Shaping a minibinder against MotB

The surface this binder covers combines a helix bearing exposed methionine, tyrosine and isoleucine side chains, a neighbouring loop, and an acidic stretch around a tryptophan. It belongs to the flagellar motor protein MotB from Thalassospira.

Target sequence: MKAKLLAVVSAAAFLSACANMNIPGVREMADEGSAFDAALHQNYADLAQAEYDEADWSDARYFTNRSKTAAMGMDAGPQAIAERNLPEGSVAEVEVARADLMSALEAGGREKAASAAARAQTGFDCWLQELEENIQQEDIDNCRSAFYQALAIVQAELDTGPAPMAAMPMPVPMNVYFGFDSAAIDGKAMSVVDGIVEAYGRYEPKMISLVAYADRAGDAMYNDILAKSRVDAVVKALRDGGVPASKLAISISGEANVPVSTADGVPEQGNRVVTVTFEDGM

Starting binder, 90 residues: MEEELKALLDIINDQMFNPYGGMGVIREALKKIKEINPDFYKVVLKRMKVKYEWALDKLEADGKLDPEEKEILENYFKEMLEYIDEELKK

Predicted structure:
Amino acid sequence: MKAKLLAVVSAAAFLSACANMNIPGVREMADEGSAFDAALHQNYADLAQAEYDEADWSDARYFTNRSKTAAMGMDAGPQAIAERNLPEGSVAEVEVARADLMSALEAGGREKAASAAARAQTGFDCWLQELEENIQQEDIDNCRSAFYQALAIVQAELDTGPAPMAAMPMPVPMNVYFGFDSAAIDGKAMSVVDGIVEAYGRYEPKMISLVAYADRAGDAMYNDILAKSRVDAVVKALRDGGVPASKLAISISGEANVPVSTADGVPEQGNRVVTVTFEDGM
Amino acid sequence: MEEELKALLDIINDQMFNPYGGMGVIREALKKIKEINPDFYKVVLKRMKVKYEWALDKLEADGKLDPEEKEILENYFKEMLEYIDEELKK
């Protein structure tokens, strides 16, 4: 009884947003805090949308509330680890990571690197949430990567270590993960892309290599189209962030598959990734 | 045309989880895929089936979602699966 009602109306409305959690209304709230709070406001709204698109409604509501609080200038900082039931093997890394984040934020990171500091905090909270769910490795990996990339930028802006960052090497390859049968860059993946854009401005690589992988299992045409859609999405996001197209080298590899086999009805493949590598020249 | 098929598949993927009008948009895109390449149309339907089954399993595993919101999504995914199954029989 429900689906046909709004083919006409829905085209206009639903291209702009999935409105069920009032995420569009929260995005439009006036910012009453710092530049850091304003960045948190939008970053948490992006995470809420990503959870909504994964049908994770309770997580979507959590991040929607964090977005609203940030817009009001009342954010409480990175989530306390004790509030989560984390896998035992993850606790030690997360404890060190949170301490490093708090150190960077309290050393002036919120003011000196507002955008990166906000991404580091939202990446950390996302990482905690995804570890507690422990279902989608792609989401865990995006959140963890977004956190570390953003934290490194904050630390570099603060010059908080003895001059080792002055001779900093090119970053290791950065991975943008996609959901099953999807080429959408959600808010978790976008946080990774935003970190890449800021790293681009800092490291000034001569070339950026993007590699998407086409799965050899299943229909070759479908898999090729999907891999191309994924790299195109990353290219568009990088260009929108100010990376020149002339700096981007694109390829689609059909070679390596992740060794983890896919269980029936459970999507998990390491080839659902675009690997981004800063190159020191050609 | 591979570029047209890609654009249509991008539309489908954008709308797959939208219970508020997503079905109409997806059916229109699927109709165009079928006209361009009927064999690929069947491939797309099979991949959509797997993705909707996965999404339904995730929905049932989510113990914290508001029951009304859960019912909306569940009904949408099941309705889409029924449509896909009917199309695959042809």

All structures and outcomes here are computed predictions about the interface, not measurements. Each round makes substitutions in the running best, initially the starting binder, and is compared with it.

1. Would you expect Gln15 to Phe, at a first-helix position with no steady target contact, to loosen the binder's hold? No, the predicted hold is about the same, and the substitution is not kept. Phe15 finds no lasting partner either, so its ring probably has little to contribute.

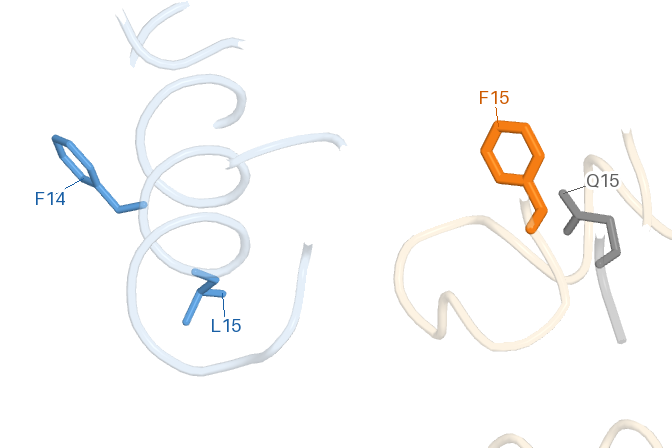
Gln15 to Phe near target Phe14 and Leu15, with the old side chain gray, the new one orange and target residues blue. Only one of the repeated predictions is pictured each time, with dashes for its possible hydrogen bonds; a bond that most other predictions lack is treated as absent in the text.

2. Binder Lys6 lies against target Ile225, Lys228 and Ser229 and forms a salt bridge with Asp232, while Trp54, in the binder's third helix, grazes target Glu54. Is Lys6 to Gln with Trp54 to His bad news for binding? No, it is predicted to be good news, and this becomes the running best. Gln6 keeps the packing and hydrogen-bonds to target Ser229 and Asp232, while His54 has no steady contact. An amide can partner both a hydroxyl and a carboxylate, which may explain the gain, though neither substitution is tested alone.

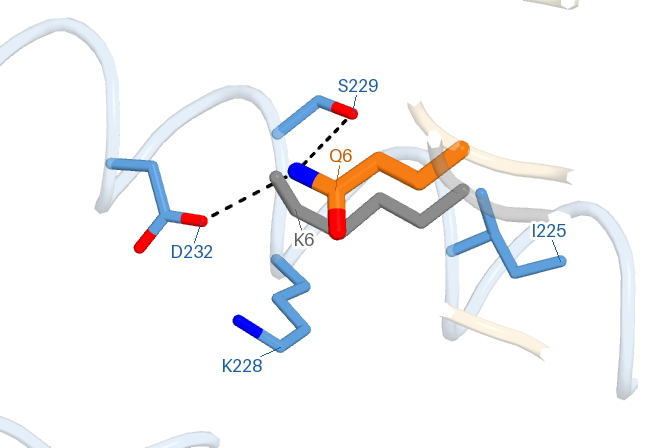
Lys6 to Gln beside target Ile225, Lys228, Ser229 and Asp232.

3. Phe17, in a binder loop, touches target Tyr52, Asp53 and Trp57, and third-helix Phe40 rests on target Met221, Tyr222 and Ile225. If we swap Phe17 to Pro and Phe40 to Arg, does the binder hold on any differently? Yes, its predicted hold is far weaker, and the pair is dropped. No reliable bound arrangement emerges. Putting a charge on the hydrophobic patch under Phe40 is a plausible cause, though proline may contribute.

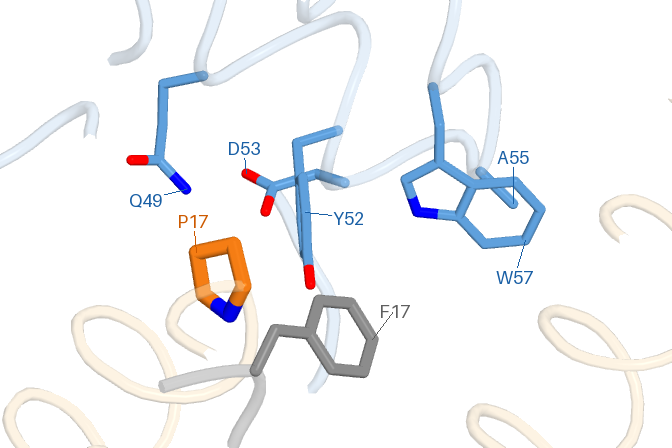
Phe17 to Pro near target Tyr52, Asp53 and Trp57.

4. Binder Gln6 hydrogen-bonds to target Ser229 and Asp232, and third-helix Lys51 to the backbone of target Asp181. With Gln6 to Pro and Lys51 to Ile, is binding tightened or loosened? Greatly loosened, by the prediction, so the running best stands. The variant cannot be placed with confidence. Neither new side chain can make those hydrogen bonds, and proline probably disturbs the first helix too.

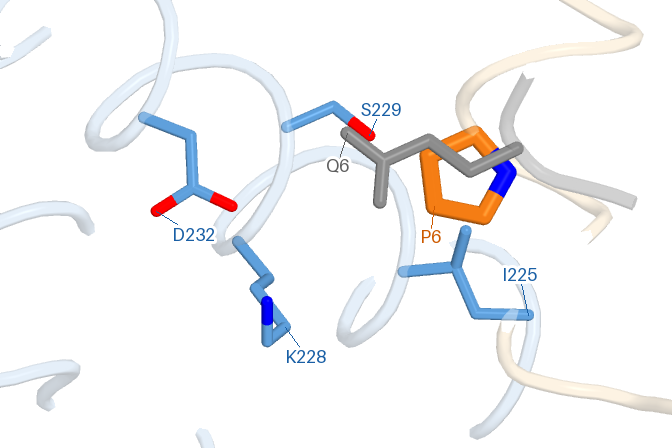
Gln6 to Pro beside target Ile225, Lys228, Ser229 and Asp232.

5. If Gln6 to Lys, Phe17 to Asp and Lys51 to Phe went in, replacing contacts around target Ser229, Asp53 and Asp181 respectively, would the complex be more or less stable? Much less stable, as modelled, and the set is discarded. No dependable pose is found. Lys6 is tolerated in the starting binder, so suspicion falls more on Asp17 facing an acidic patch and on losing lysine's hydrogen bond at position 51.

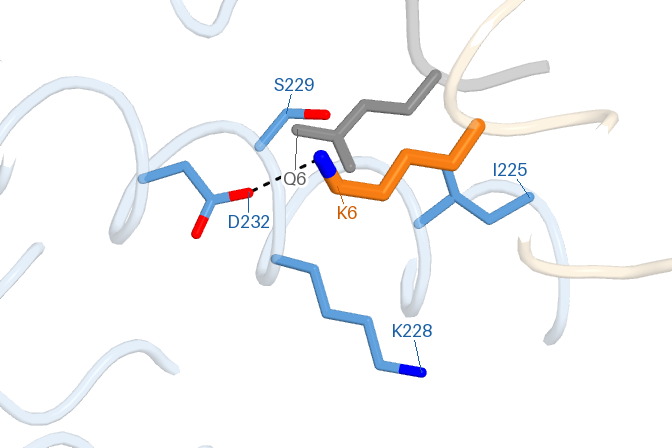
Gln6 to Lys beside target Ile225, Lys228, Ser229 and Asp232.

6. Binder loop residue Lys64 touches target Ser58, and fourth-helix Phe77 meets target Trp57. Would you expect Lys64 to Gly with Phe77 to Leu to loosen the hold? Yes, the computed hold loosens, and neither is kept. Gly64 only brushes target Arg61, Leu77 loses the tryptophan, and binder Gln6 loses its bond to target Ser229. These losses seem to outweigh a new salt bridge from binder Asp62 to target Arg61.

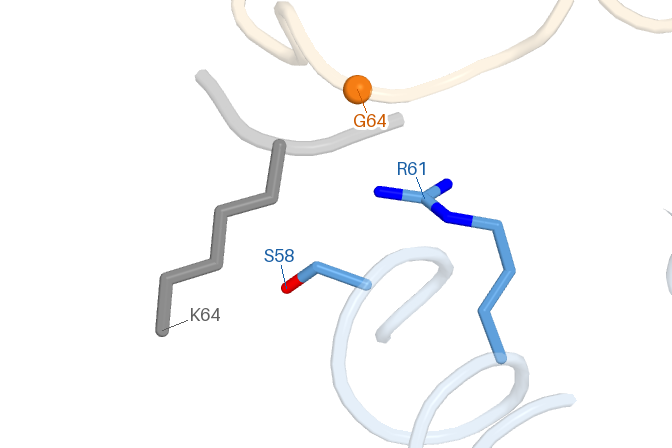
Lys64 to Gly near target Ser58 and Arg61.

7. Binder Leu9 sits against target Tyr222, whereas binder Ile11 and Glu28 have no steady partner. Are Leu9 to Glu, Ile11 to Val and Glu28 to Arg bad news for binding? Yes, very bad news in the prediction, and all are dropped. The binding geometry becomes uncertain. The likeliest cause is the cost of burying a carboxylate where leucine covered an aromatic ring.

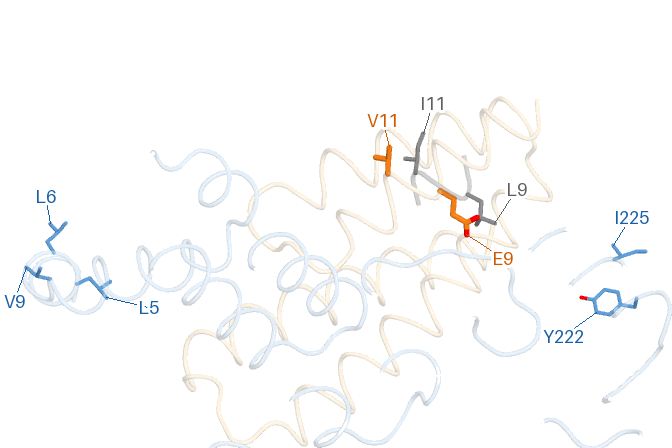
Leu9 to Glu and Ile11 to Val near target Leu5, Leu6, Val9, Tyr222 and Ile225.

8. If we swap Gln6 to Asp, facing target Ser229 and Asp232, along with Ala7 to Thr and Ile72 to Val, where there is no steady contact, does the hold change? Yes, the binder is predicted to lose hold, and the running best stays. There is no trustworthy pose to inspect, but aspartate is shorter than glutamine and may be repelled by target Asp232.

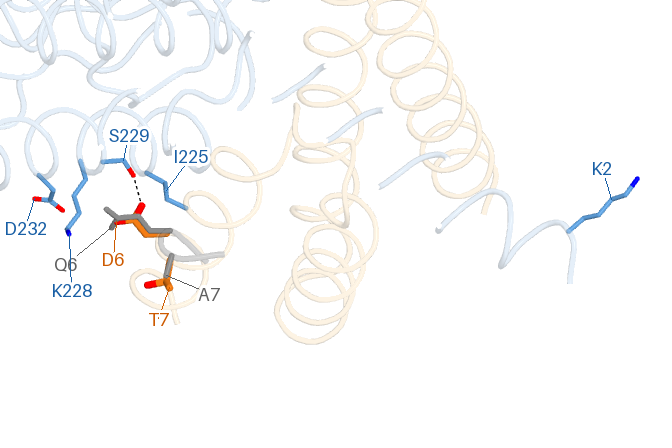
Gln6 to Asp and Ala7 to Thr near target Lys2, Ile225, Lys228, Ser229 and Asp232.

9. In the binder's first helix, Glu2 leans on target Ile225, while Leu8 has no regular contact. With Glu2 to Ser and Leu8 to Val, is binding tightened or loosened? Loosened, by the look of the prediction, so both are set aside. The variant's placement is unclear. Serine offers less packing surface, and both new residues favor helices less than those they replace, which may matter here.

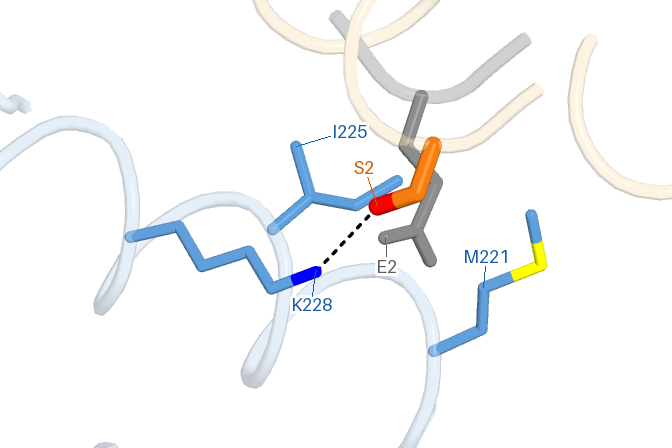
Glu2 to Ser near target Met221, Ile225 and Lys228.

10. Neither Lys32, in the binder's second helix, nor Ile72, in its fourth, steadily touches the target. If Lys32 to Leu and Ile72 to Val went in, would the complex be more or less stable? Less stable, as computed, and neither carries forward. Leu32 reaches target Met1 and Lys4, and the first helix also gains contacts near the target's N-terminus. The added contacts do not explain the decline.

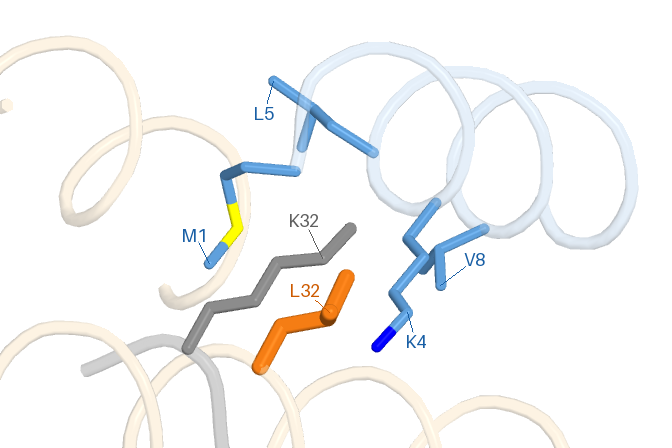
Lys32 to Leu near target Met1, Lys4, Leu5 and Val8.

11. Binder Leu5 skims target Met221 and Ile225, binder Ile11 has no steady partner, and binder Lys64 touches target Ser58. Would you expect Leu5 to Phe, Ile11 to Pro and Lys64 to Arg to loosen the hold? Yes, the modelled hold loosens, leaving the running best unchanged. Phe5 packs more fully and Arg64 gains a salt bridge to target Asp59, but binder Asp10 loses its hydrogen bond to target Ser229. The adjacent proline may distort the helix enough to outweigh those gains.

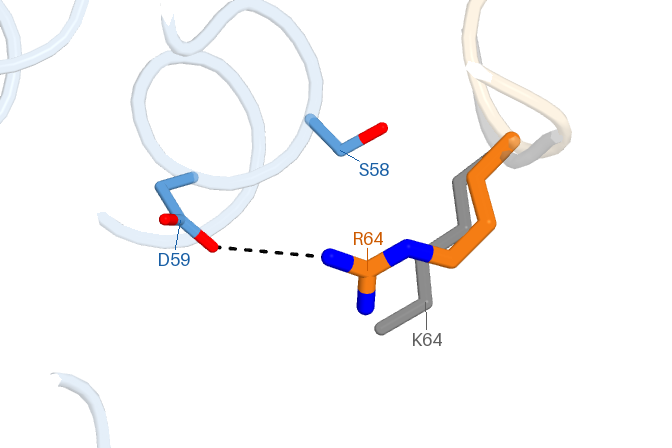
Lys64 to Arg beside target Ser58 and Asp59.

12. In the binder's third helix, Arg47 forms a salt bridge with target Asp181 and touches Tyr222 and Asn223. Binder Lys58 pairs with target Asp56 and contacts Glu54 and Ala55. Is Arg47 to His with Lys58 to Thr bad news for binding? No, the prediction is good news, and this becomes the running best. His47 hydrogen-bonds to target Asp181 and still lies against Tyr222, while Thr58 hydrogen-bonds to target Trp57 and the Ala55 backbone. Shorter side chains may cost less to fix in place, although the credit cannot be divided.

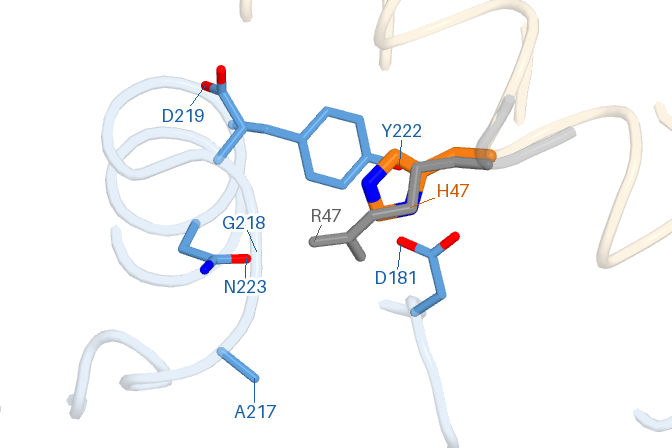
Arg47 to His among target Asp181, Asp219, Tyr222 and Asn223.

13. Binder Asn13 lacks a steady contact, and binder loop residues Phe17 and Leu65 touch target Asp53 and Trp57 respectively. If we swap Asn13 to Gln, Phe17 to Ser and Leu65 to Ile, does the binder hold on differently? Yes, it is predicted to hold better, and all three join the running best. The binder shifts: Gln13 reaches target Ser182, Ile65 meets target Ala55, and Ser17 has no steady partner. Binder Leu9 and Val50 gain packing on target Ile225 and Phe180 respectively, so the benefit may come from the overall fit.

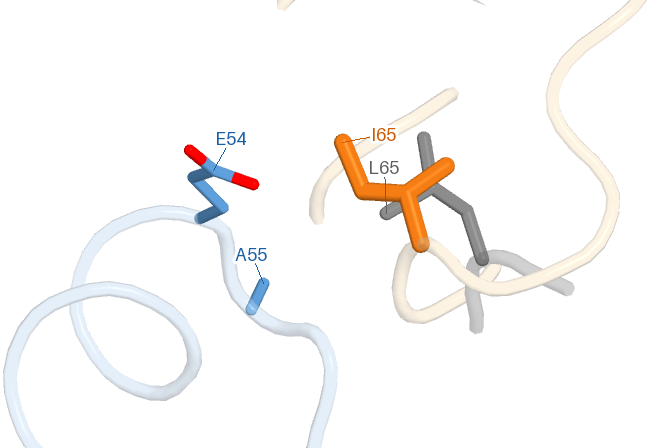
Leu65 to Ile near target Glu54 and Ala55, with the earlier binder laid onto the variant's pose.

14. Binder Glu2 rests on target Ile225. With Glu2 to Phe, is binding tightened or loosened? Sharply loosened, in the prediction, so glutamate stays. Phe2 touches target Asp224, Ile225 and Lys228, but the binder moves and its Val44 loses target Tyr222. The ring may win local contact at the expense of central packing.

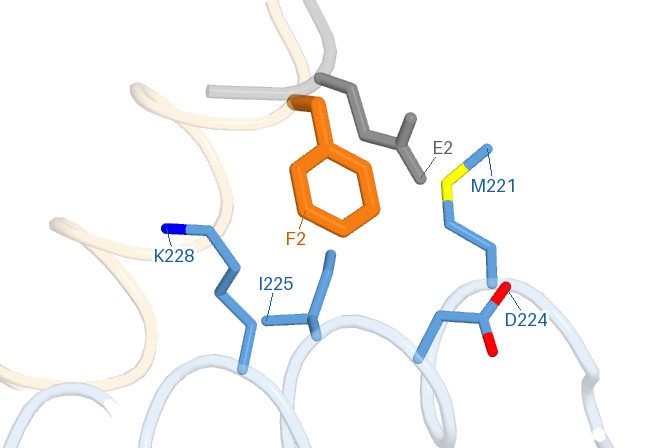
Glu2 to Phe near target Met221, Asp224, Ile225 and Lys228.

15. Binder Gln15 still has no steady target contact. If Gln15 to Asn went in, would the complex be more or less stable? More stable, as modelled, making this the running best. Asn15 has no steady contact either, but the pose changes and binder Gln13 gains packing and a hydrogen bond to the backbone of target Ala184. The effect appears to be indirect.

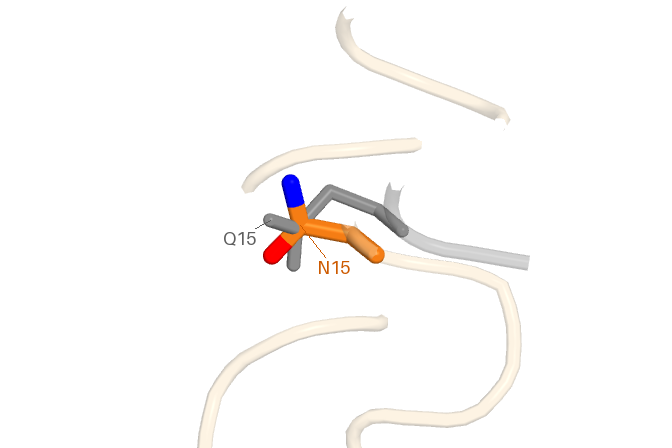
Gln15 to Asn, with no target residue close enough to draw.

16. Val43, in the binder's third helix, nestles against target Asp219 and Tyr222. Would you expect Val43 to Tyr to loosen the hold? Yes, the predicted hold loosens greatly, and valine stays. No convincing pose remains, probably because tyrosine is too large for this space.

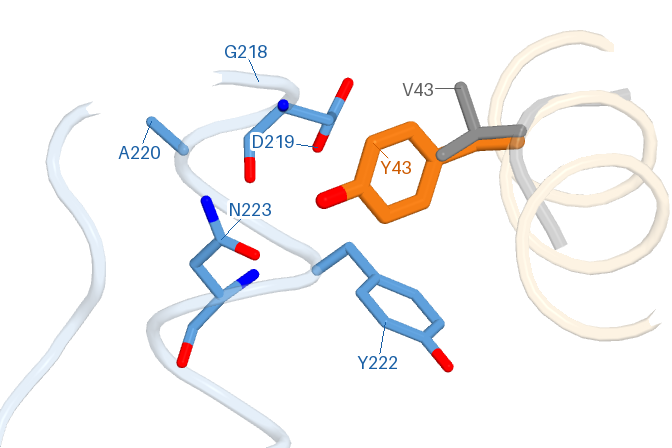
Val43 to Tyr near target Asp219, Tyr222 and Asn223, with the variant laid onto the earlier design's pose.

The overall best comes from round 15 and is predicted to bind far better than the start. It carries Lys6 to Gln, Asn13 to Gln, Gln15 to Asn, Phe17 to Ser, Arg47 to His, Trp54 to His, Lys58 to Thr and Leu65 to Ile.

Final binder: MEEELQALLDIIQDNMSNPYGGMGVIREALKKIKEINPDFYKVVLKHMKVKYEHALDTLEADGKIDPEEKEILENYFKEMLEYIDEELKK

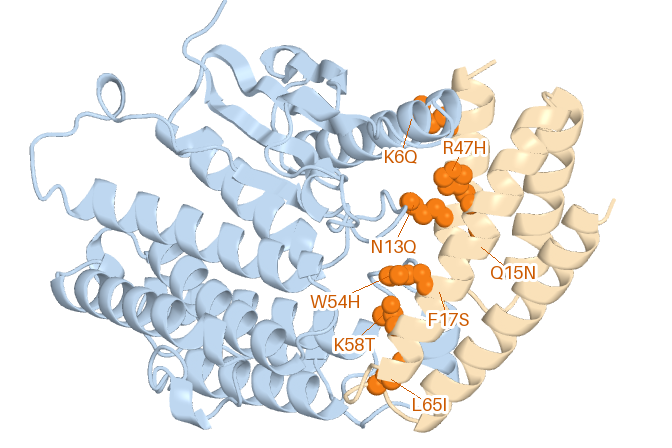
The final complex, with the target pale blue, the binder pale orange and side chains that differ from the start as orange spheres.

The predictions favor a closely fitted hydrophobic centre, with binder Leu5, Leu9, Phe40, Val43 and Val44 covering target Met221, Tyr222 and Ile225. Around it they favor hydrogen-bonding side chains: Gln6 and Asp10 toward the target helix at Ser229, and Gln13, His47 and Lys51 toward the target loop from Asp181 to Ala184. Binder Val50 and His54 cover target Phe180, while binder Lys64 pairs with target Asp59 and Glu132.

The clearest things to avoid are large aromatic rings at binder positions 2 and 43. Combined substitutions also argue, less directly, against charge at 9 or 40, an acid at 6, hydrophobic replacements at 51 and proline in the first helix. Extra contacts at the edge do not ensure better predicted binding, so judge each by whether the central packing and its surrounding hydrogen bonds survive.